The target was a bacterial 8-oxo-dGTP diphosphatase.

Target sequence: MTVRIMKPHLQIALALIWREGEVLIAKRASSADHLPDVWEFPGGKIEANETPASAAIREAREETGLKVEVVGARQIIEWNYEARRVTLHPFDCRIVGGKLEAREVAECEFSAPQSLKADNFPIANRGLISDLQKGLFCPIRCQEKGEGN

Starting minibinder sequence: GPVTNEDLMNAIWLFASSGKERDYKAFASLLRRSELSYDEKLELLRQAREYILKNLPLSPKKRDFFERHHAEIIAEVQRQKAAAQ

Modelled complex:
Amino acid sequence: MTVRIMKPHLQIALALIWREGEVLIAKRASSADHLPDVWEFPGGKIEANETPASAAIREAREETGLKVEVVGARQIIEWNYEARRVTLHPFDCRIVGGKLEAREVAECEFSAPQSLKADNFPIANRGLISDLQKGLFCPIRCQEKGEGN
Amino acid sequence: GPVTNEDLMNAIWLFASSGKERDYKAFASLLRRSELSYDEKLELLRQAREYILKNLPLSPKKRDFFERHHAEIIAEVQRQKAAAQ
């Protein structure tokens, strides 16, 4: 029996980091995507010795400098690209420390969900963008959001 | 649990796509712990390189990083095979 490779299946944690009703988005460095305006949530591969939630916390620190706590898990997202499968594990997070800086990413900014443009995100994320815009699973908004004026 | 060929393919894809030393080291560790024979490791490395170069767009910097580390680990497995004979 000869050894045969398999199409890769990547497990990715995403950190949805909230501040005052806005979520942190990060613009890719010029590494894996040649589109300069592609945005994503902080995140990366779940390592063998960690939970998906722990991966989201670690990636948030590594990419943005922020220390976060997970406050909720969202529905996982499965997407079957031609050359790889991905499973995304999105977590709503609150900031508990650290100082925001763009590490390993080109830039970071907080954005209101209504300002997010799905076309600026990878296709696998577009259902999640829609959910954020509908206000689904936004615990920080329920706790902190003032509807002033 | 036991290291699978899927684990190895996922890990080598990730070290190529990230271009990070830590991901290379994670792949190398998984390969070392796998139960594959030396010939099976070499065949997996050959197939994985072909798949990655065909299917994963790499910047020149990441391609250089991947090719250097891939060649290094092939040479290491070849030395291990030679020493075991």

All structures and outcomes here were predicted by computation, and none was checked by experiment.

Round 1 changed the binder's asparagine 5 to methionine in helix 1, where Asn5 only grazed the target's Val3 and Arg4. The result was a large predicted loss against the starting design. The variant could not be placed reliably on the target, and such light contacts did little to explain why.

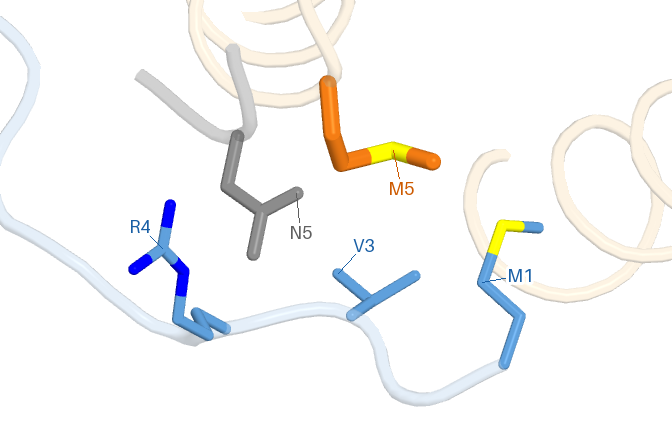
Asparagine 5 to methionine beside target Met1, Val3 and Arg4, with the old side chain in gray, the new one in orange and the target's residues in blue. These views use one predicted model apiece and draw its polar contacts as dashes; the text goes by what most predictions agree on, which may be fewer bonds.

Round 2 swapped serine 59 to tyrosine, at a binder loop position with no lasting contact to the target. The modelled interface deteriorated sharply, leaving no dependable binding arrangement. The contacts offered no reason, though the loop may have had difficulty accommodating a large ring.

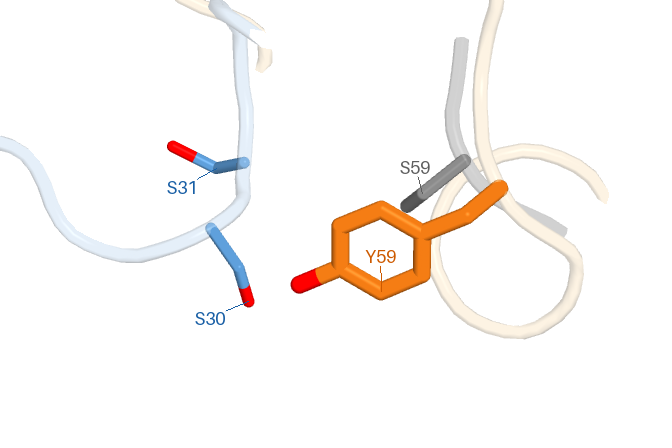
Serine 59 to tyrosine, overlaid on the earlier pose, with target Ser30 and Ser31.

Round 3 took leucine 14 to isoleucine in helix 1, where the binder's Leu14 rested against the target's Lys45. This brought a predicted gain, and the variant became the working design. Ile14 kept that contact and also reached the target's Leu10, suggesting that its shape covered this nonpolar surface better. Elsewhere, the binder's Glu6 and Tyr51 settled against the target's Met6 and Ala83, respectively.

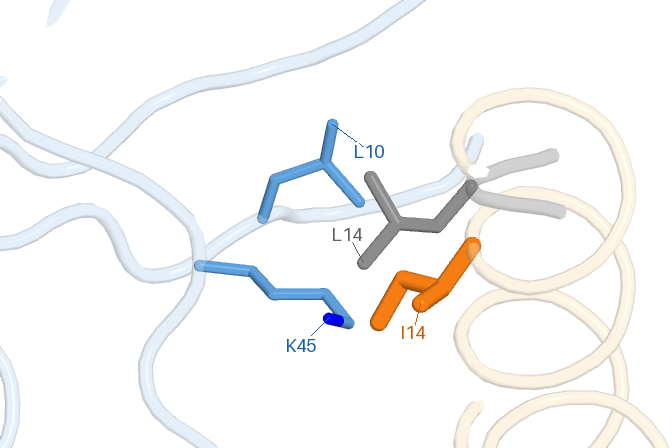
Leucine 14 to isoleucine, with target Leu10 and Lys45.

In round 4 the swap was tryptophan 13 to aspartate. The binder's Trp13, also in helix 1, lay against the target's Pro8, Leu10 and Arg84. A steep predicted loss followed, and the binder's placement became uncertain. A short, charged side chain was probably no substitute for a broad ring over this largely nonpolar patch, even with an arginine nearby.

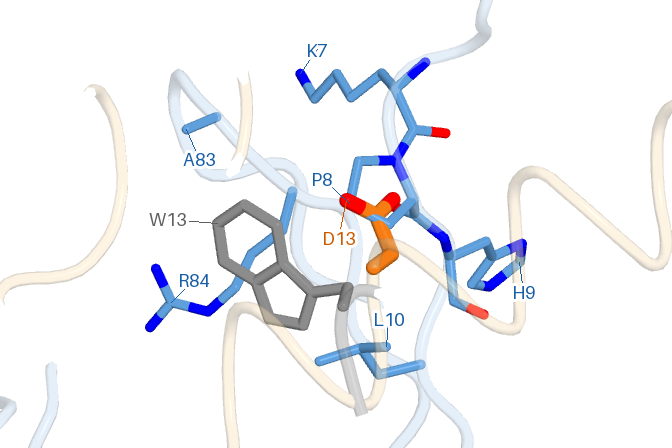
Tryptophan 13 to aspartate, overlaid on the earlier pose, with target Pro8, Leu10 and Arg84.

Round 5 changed glutamate 6 to glutamine, at a helix 1 position that touched the target's Met6. The modelled interface improved, and Gln6 joined Ile14 in the working design. Gln6 stayed against Met6 and added a hydrogen bond to the backbone of the target's Lys7, although the binder's Met9 lost contact with the target's Pro8. An amide can donate a hydrogen bond where a carboxylate cannot, which may account for the gain.

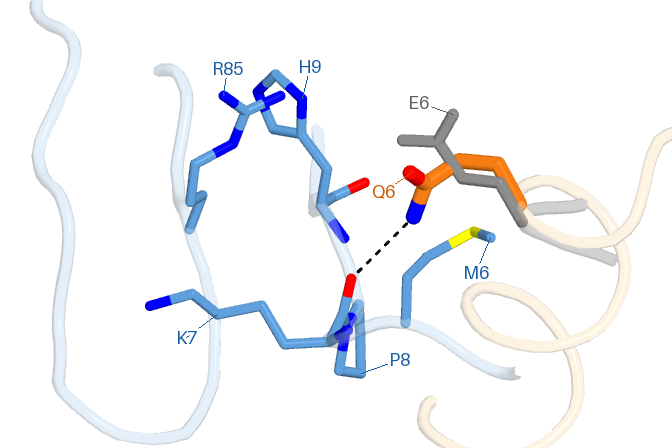
Glutamate 6 to glutamine, with target Met6, Lys7 and Pro8.

Round 6 swapped asparagine 5 to tyrosine. In the working design, the binder's Asn5 now formed a hydrogen bond to the backbone of the target's Arg4. The predicted loss was severe, and no trustworthy complex emerged. Taken with the methionine result, this suggested that a small polar amide fitted beside the target's backbone better than a bulkier side chain did.

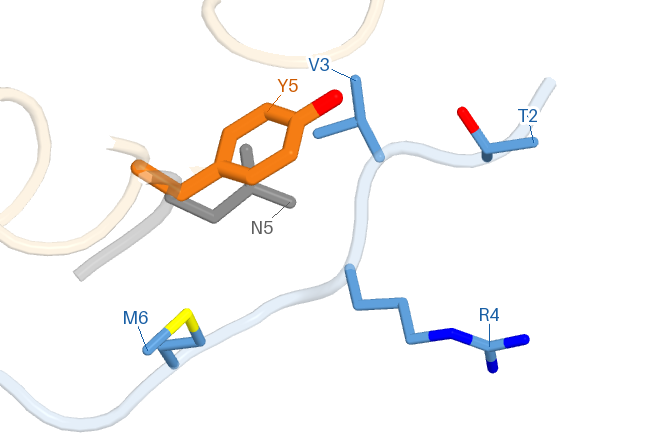
Asparagine 5 to tyrosine, with target Val3, Arg4 and Met6.

Round 7 changed tyrosine 51 to glutamate in helix 3. The binder's Tyr51 nestled among the target's Ile5, Lys7, Pro8 and Ala83 and hydrogen-bonded to the backbone of Ala83. The modelled interface deteriorated badly. With no reliable placement, new contacts could not be assigned, but the likely cost was trading a well-packed ring for a charge in mostly nonpolar surroundings.

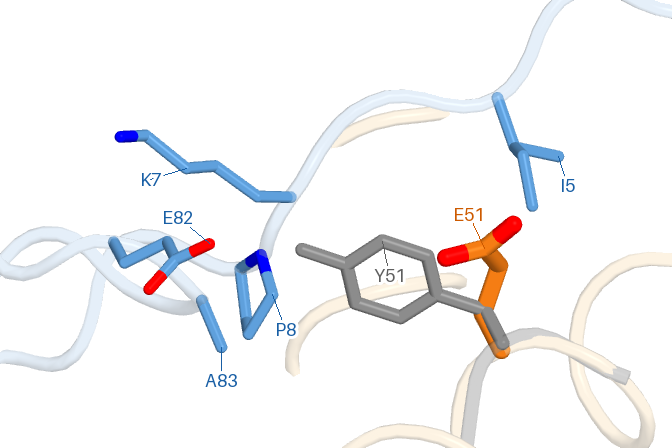
Tyrosine 51 to glutamate, with target Ile5, Lys7, Pro8 and Ala83.

Round 8 took asparagine 10 to tyrosine in helix 1. The binder's Asn10 sat against the target's His9 and made a hydrogen bond to its backbone. This swap gave a large predicted loss and left the binding geometry unresolved. The short amide probably allowed a close approach to the target's strand that a long aromatic side chain could not reproduce.

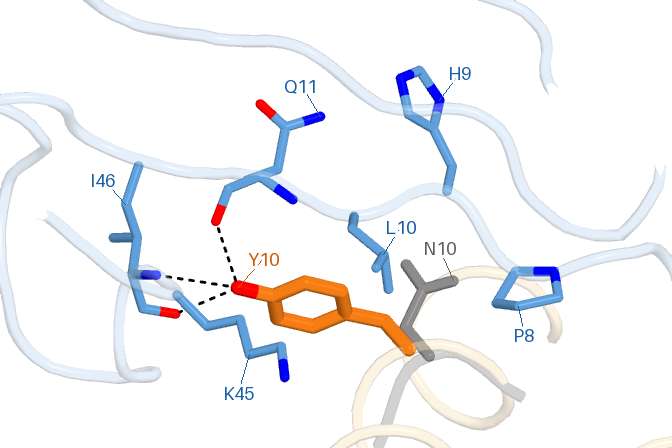
Asparagine 10 to tyrosine, with target His9, Leu10 and Gln11.

Round 9 reversed a charge in helix 2, swapping aspartate 23 to lysine where the binder had no consistent target contact. The modelled interface was essentially unchanged, and the working design kept Asp23. Lys23 formed a salt bridge with the target's Glu47, and the binder's Arg22 no longer sat near the like-charged target Arg58. Both changes looked favorable, so the contacts did not explain the flat result.

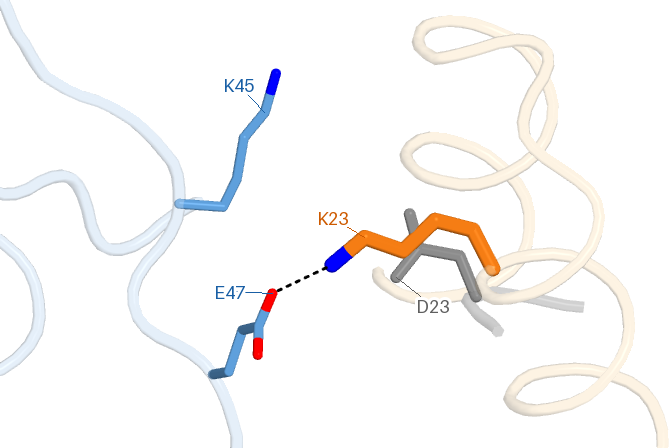
Aspartate 23 to lysine, with target Lys45 and Glu47.

Round 10 swapped glutamate 43 to tryptophan in helix 3, where the binder's Glu43 leaned on the target's Val3. A heavy predicted loss resulted, with no convincing position for the binder. The rigid indole may have crowded the target's N-terminal segment where the flexible glutamate had fitted alongside it.

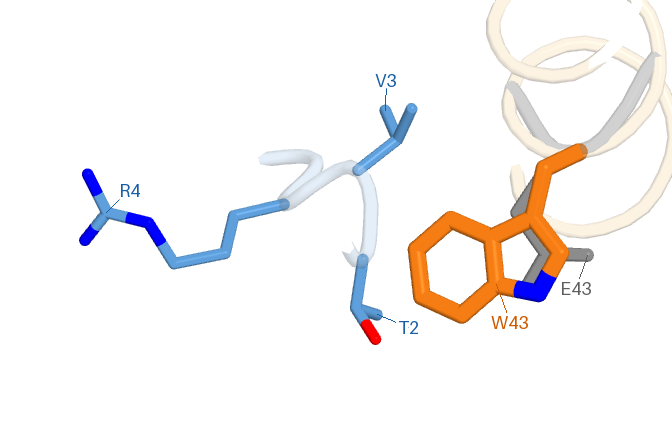
Glutamate 43 to tryptophan, overlaid on the earlier pose, with target Thr2, Val3 and Arg4.

Round 11 changed glutamate 40 to phenylalanine, a turn earlier in the same binder helix. Glu40 also touched the target's Val3. The modelled interface deteriorated, and the swap was dropped. Phe40 reached the target's Met1 as well as Val3, and the binder's Arg22 gained a salt bridge with the target's Glu62. These added contacts left the loss unexplained.

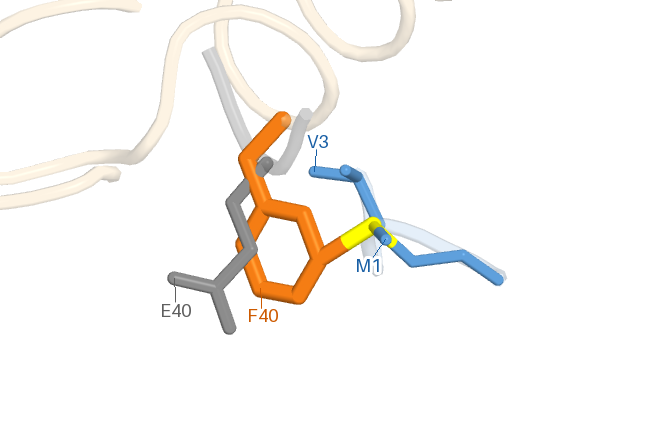
Glutamate 40 to phenylalanine, with target Met1 and Val3.

In round 12 the swap was methionine 9 to phenylalanine, at a helix 1 position that rested on the target's Ile5. It registered as a predicted loss. Phe9 spread across the target's Val3, Arg4, Ile5 and Met6, so touching more residues was not enough. A flexible methionine perhaps followed the shape of this loop more comfortably than a stiff ring.

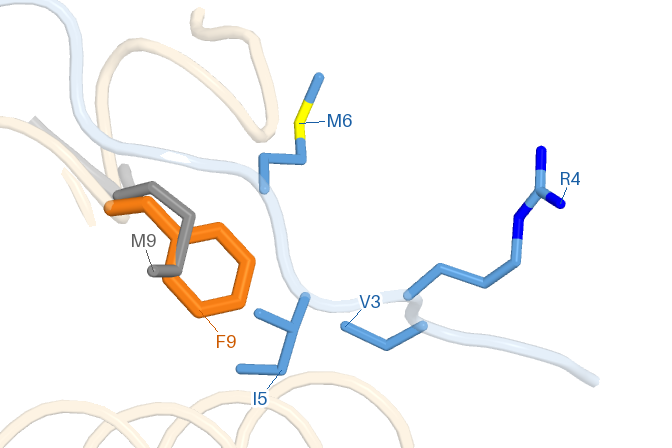
Methionine 9 to phenylalanine, with target Val3, Arg4, Ile5 and Met6.

Round 13 took tyrosine 51 to isoleucine, replacing the binder ring that touched the target's Ile5, Lys7, Pro8 and Ala83 and bonded to the Ala83 backbone. The modelled interface deteriorated greatly, and the variant had no well-defined position on the target. Since glutamate had fared similarly, the site seemed to need tyrosine's combination of reach, flat surface and hydroxyl, which neither a charge nor a compact nonpolar group supplied.

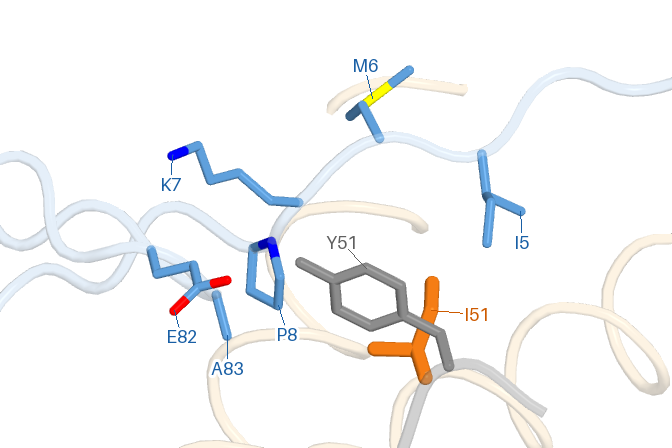
Tyrosine 51 to isoleucine, overlaid on the earlier pose, with target Ile5, Lys7, Pro8 and Ala83.

Round 14 changed lysine 62 to arginine in helix 4. The binder's Lys62 lay against the target's Asp33 and formed a salt bridge with it. There was no appreciable predicted gain or loss, so lysine stayed. Arg62 made the same contacts, while the binder's Asn5 picked up a contact with the target's Met6. Either positive side chain apparently served equally well.

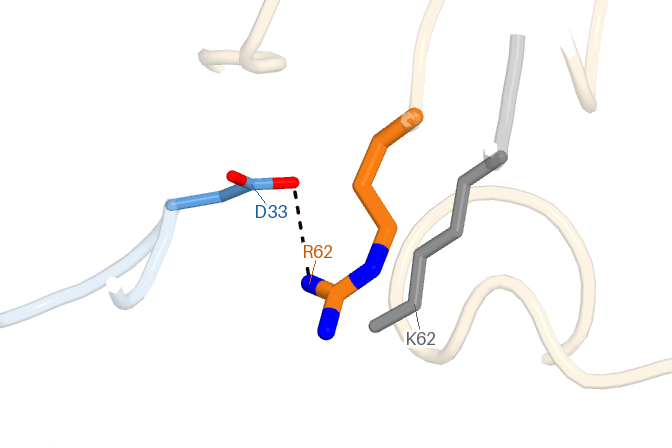
Lysine 62 to arginine, with target Asp33.

Round 15 swapped tryptophan 13 to methionine, removing the binder ring that covered the target's Pro8, Leu10 and Arg84. The predicted loss was large. Met13 held on to Pro8 and Arg84 and reached the target's Ala83, but gave up Leu10. Elsewhere, the binder's Asn10 met that leucine and its Lys20 paired with target Glu104, while its Arg22 moved away from both target Glu47 and Arg58. As with aspartate, the missing breadth of the indole was the likeliest cause.

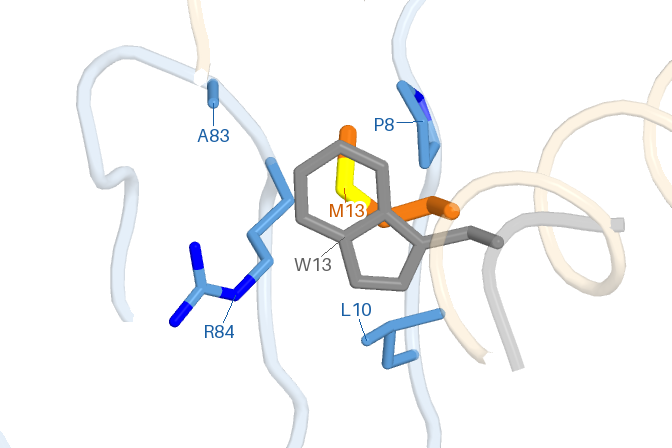
Tryptophan 13 to methionine, with target Pro8, Leu10, Ala83 and Arg84.

Round 16 changed glutamate 43 to arginine, where the binder's Glu43 touched the target's Val3. The modelled interface deteriorated. Arg43 found no stable partner, and the binder's Gln47 lost its hydrogen bond to the Val3 backbone, although its Met9 regained the target's Pro8. Like tryptophan, though less drastically, the larger side chain may have disturbed how the target's N-terminal segment lay along helix 3.

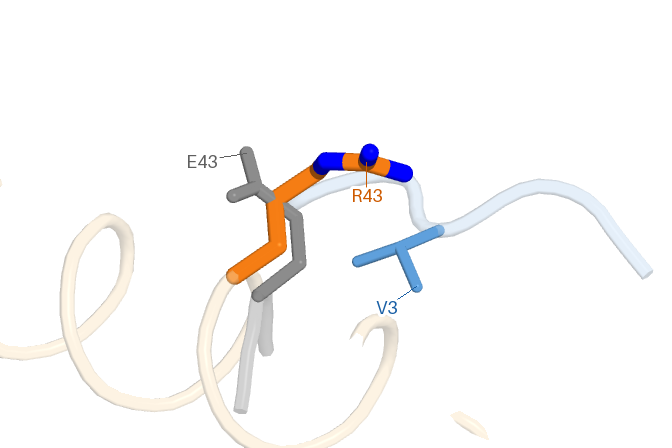
Glutamate 43 to arginine, with target Val3.

Round 17 took glutamine 47 to tyrosine in helix 3. The binder's Gln47 hydrogen-bonded to the backbone of the target's Val3 and pressed against its Ile5. A predicted loss followed. Tyr47 kept the Ile5 contact without the hydrogen bond, and its neighbors rearranged. The binder's Glu43 took up bonding to the Val3 backbone and touched target Thr2, binder Leu44 shifted from Val3 to Ile5, and binder Tyr51 lost Ile5. The ring probably nudged this target segment into a poorer fit.

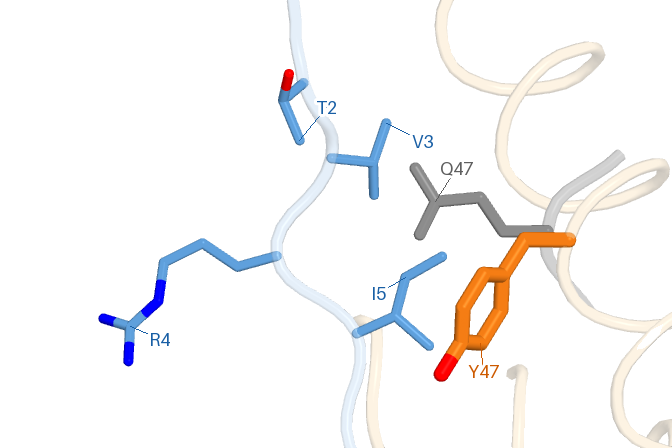
Glutamine 47 to tyrosine, with target Thr2, Val3 and Ile5.

Round 18 swapped isoleucine 14 to tryptophan, where the binder's Ile14 contacted the target's Leu10 and Lys45. The modelled interface improved, and Trp14 entered the working design. It kept both contacts and extended to the target's Ile12. The binder's Lys20 and Arg22 gained salt bridges to target Glu104 and Glu62, respectively, while its Lys62 lost the bridge to target Asp33. The progression from leucine through isoleucine to tryptophan suggested that this position benefited from wider coverage of the target's nonpolar strand residues.

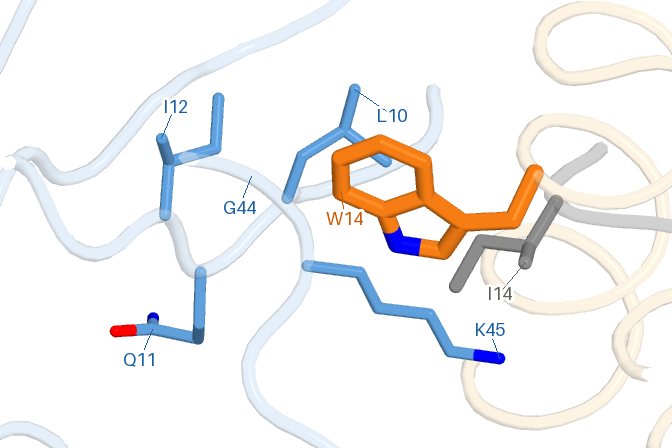
Isoleucine 14 to tryptophan, with target Leu10, Ile12 and Lys45.

Round 19 changed lysine 20 to histidine in a binder loop, where Lys20 formed a salt bridge with the target's Glu104. The modelled interface held about level, and the working design kept lysine. His20 made no persistent contact, and the binder's Arg22 lost its bridge to the target's Glu62. These charge pairs apparently contributed little, perhaps because water competes well for exposed charges.

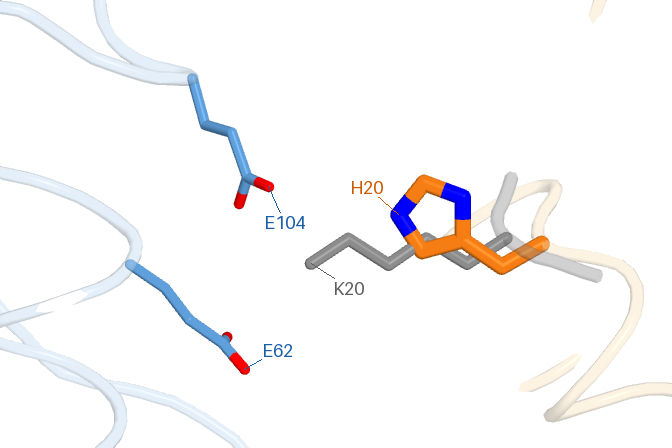
Lysine 20 to histidine, with target Glu62 and Glu104.

The highest-ranked variant in the series was the working design from round 18. It differed from the start by glutamate 6 to glutamine and leucine 14 to tryptophan, which together amounted to a large predicted gain, and its interface was modelled with confidence.

Final minibinder sequence: GPVTNQDLMNAIWWFASSGKERDYKAFASLLRRSELSYDEKLELLRQAREYILKNLPLSPKKRDFFERHHAEIIAEVQRQKAAAQ

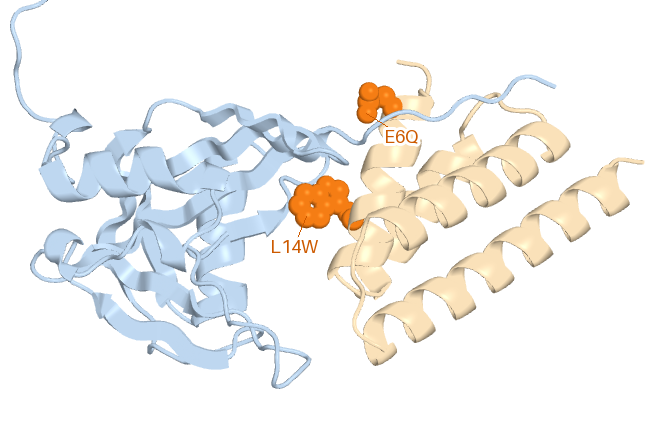
The whole final complex, with the target in pale blue, the binder in pale orange and the changed side chains, Gln6 and Trp14, as orange spheres.

Overall, the predictions favored a binder that laid aromatic side chains on the target's nonpolar patches. The binder's Trp13 covered target Pro8, Leu10 and Arg84, and its Trp14 covered target Leu10, Ile12 and Lys45. Its Tyr51 sat against target Ile5, Pro8 and Ala83 and bonded to the Ala83 backbone. At binder positions 13 and 51, charged and nonpolar replacements alike brought large predicted losses.

Along the target's N-terminal stretch, the predictions favored amides able to hydrogen-bond to the backbone. The binder's Asn5, Gln6, Asn10 and Gln47 met the target's Arg4, Lys7, His9 and Val3, respectively. Around them, the binder's Met9 fitted against target Ile5 and Met6, and its Glu40, Glu43 and Leu44 against target Val3. Aromatic swaps at binder positions 5, 9, 10, 40, 43 and 47 were all disfavored, even when they added contacts, as were methionine at 5 and arginine at 43. The swaps at binder positions 20, 23 and 62 made little predicted difference, whether they removed, added or preserved a salt bridge.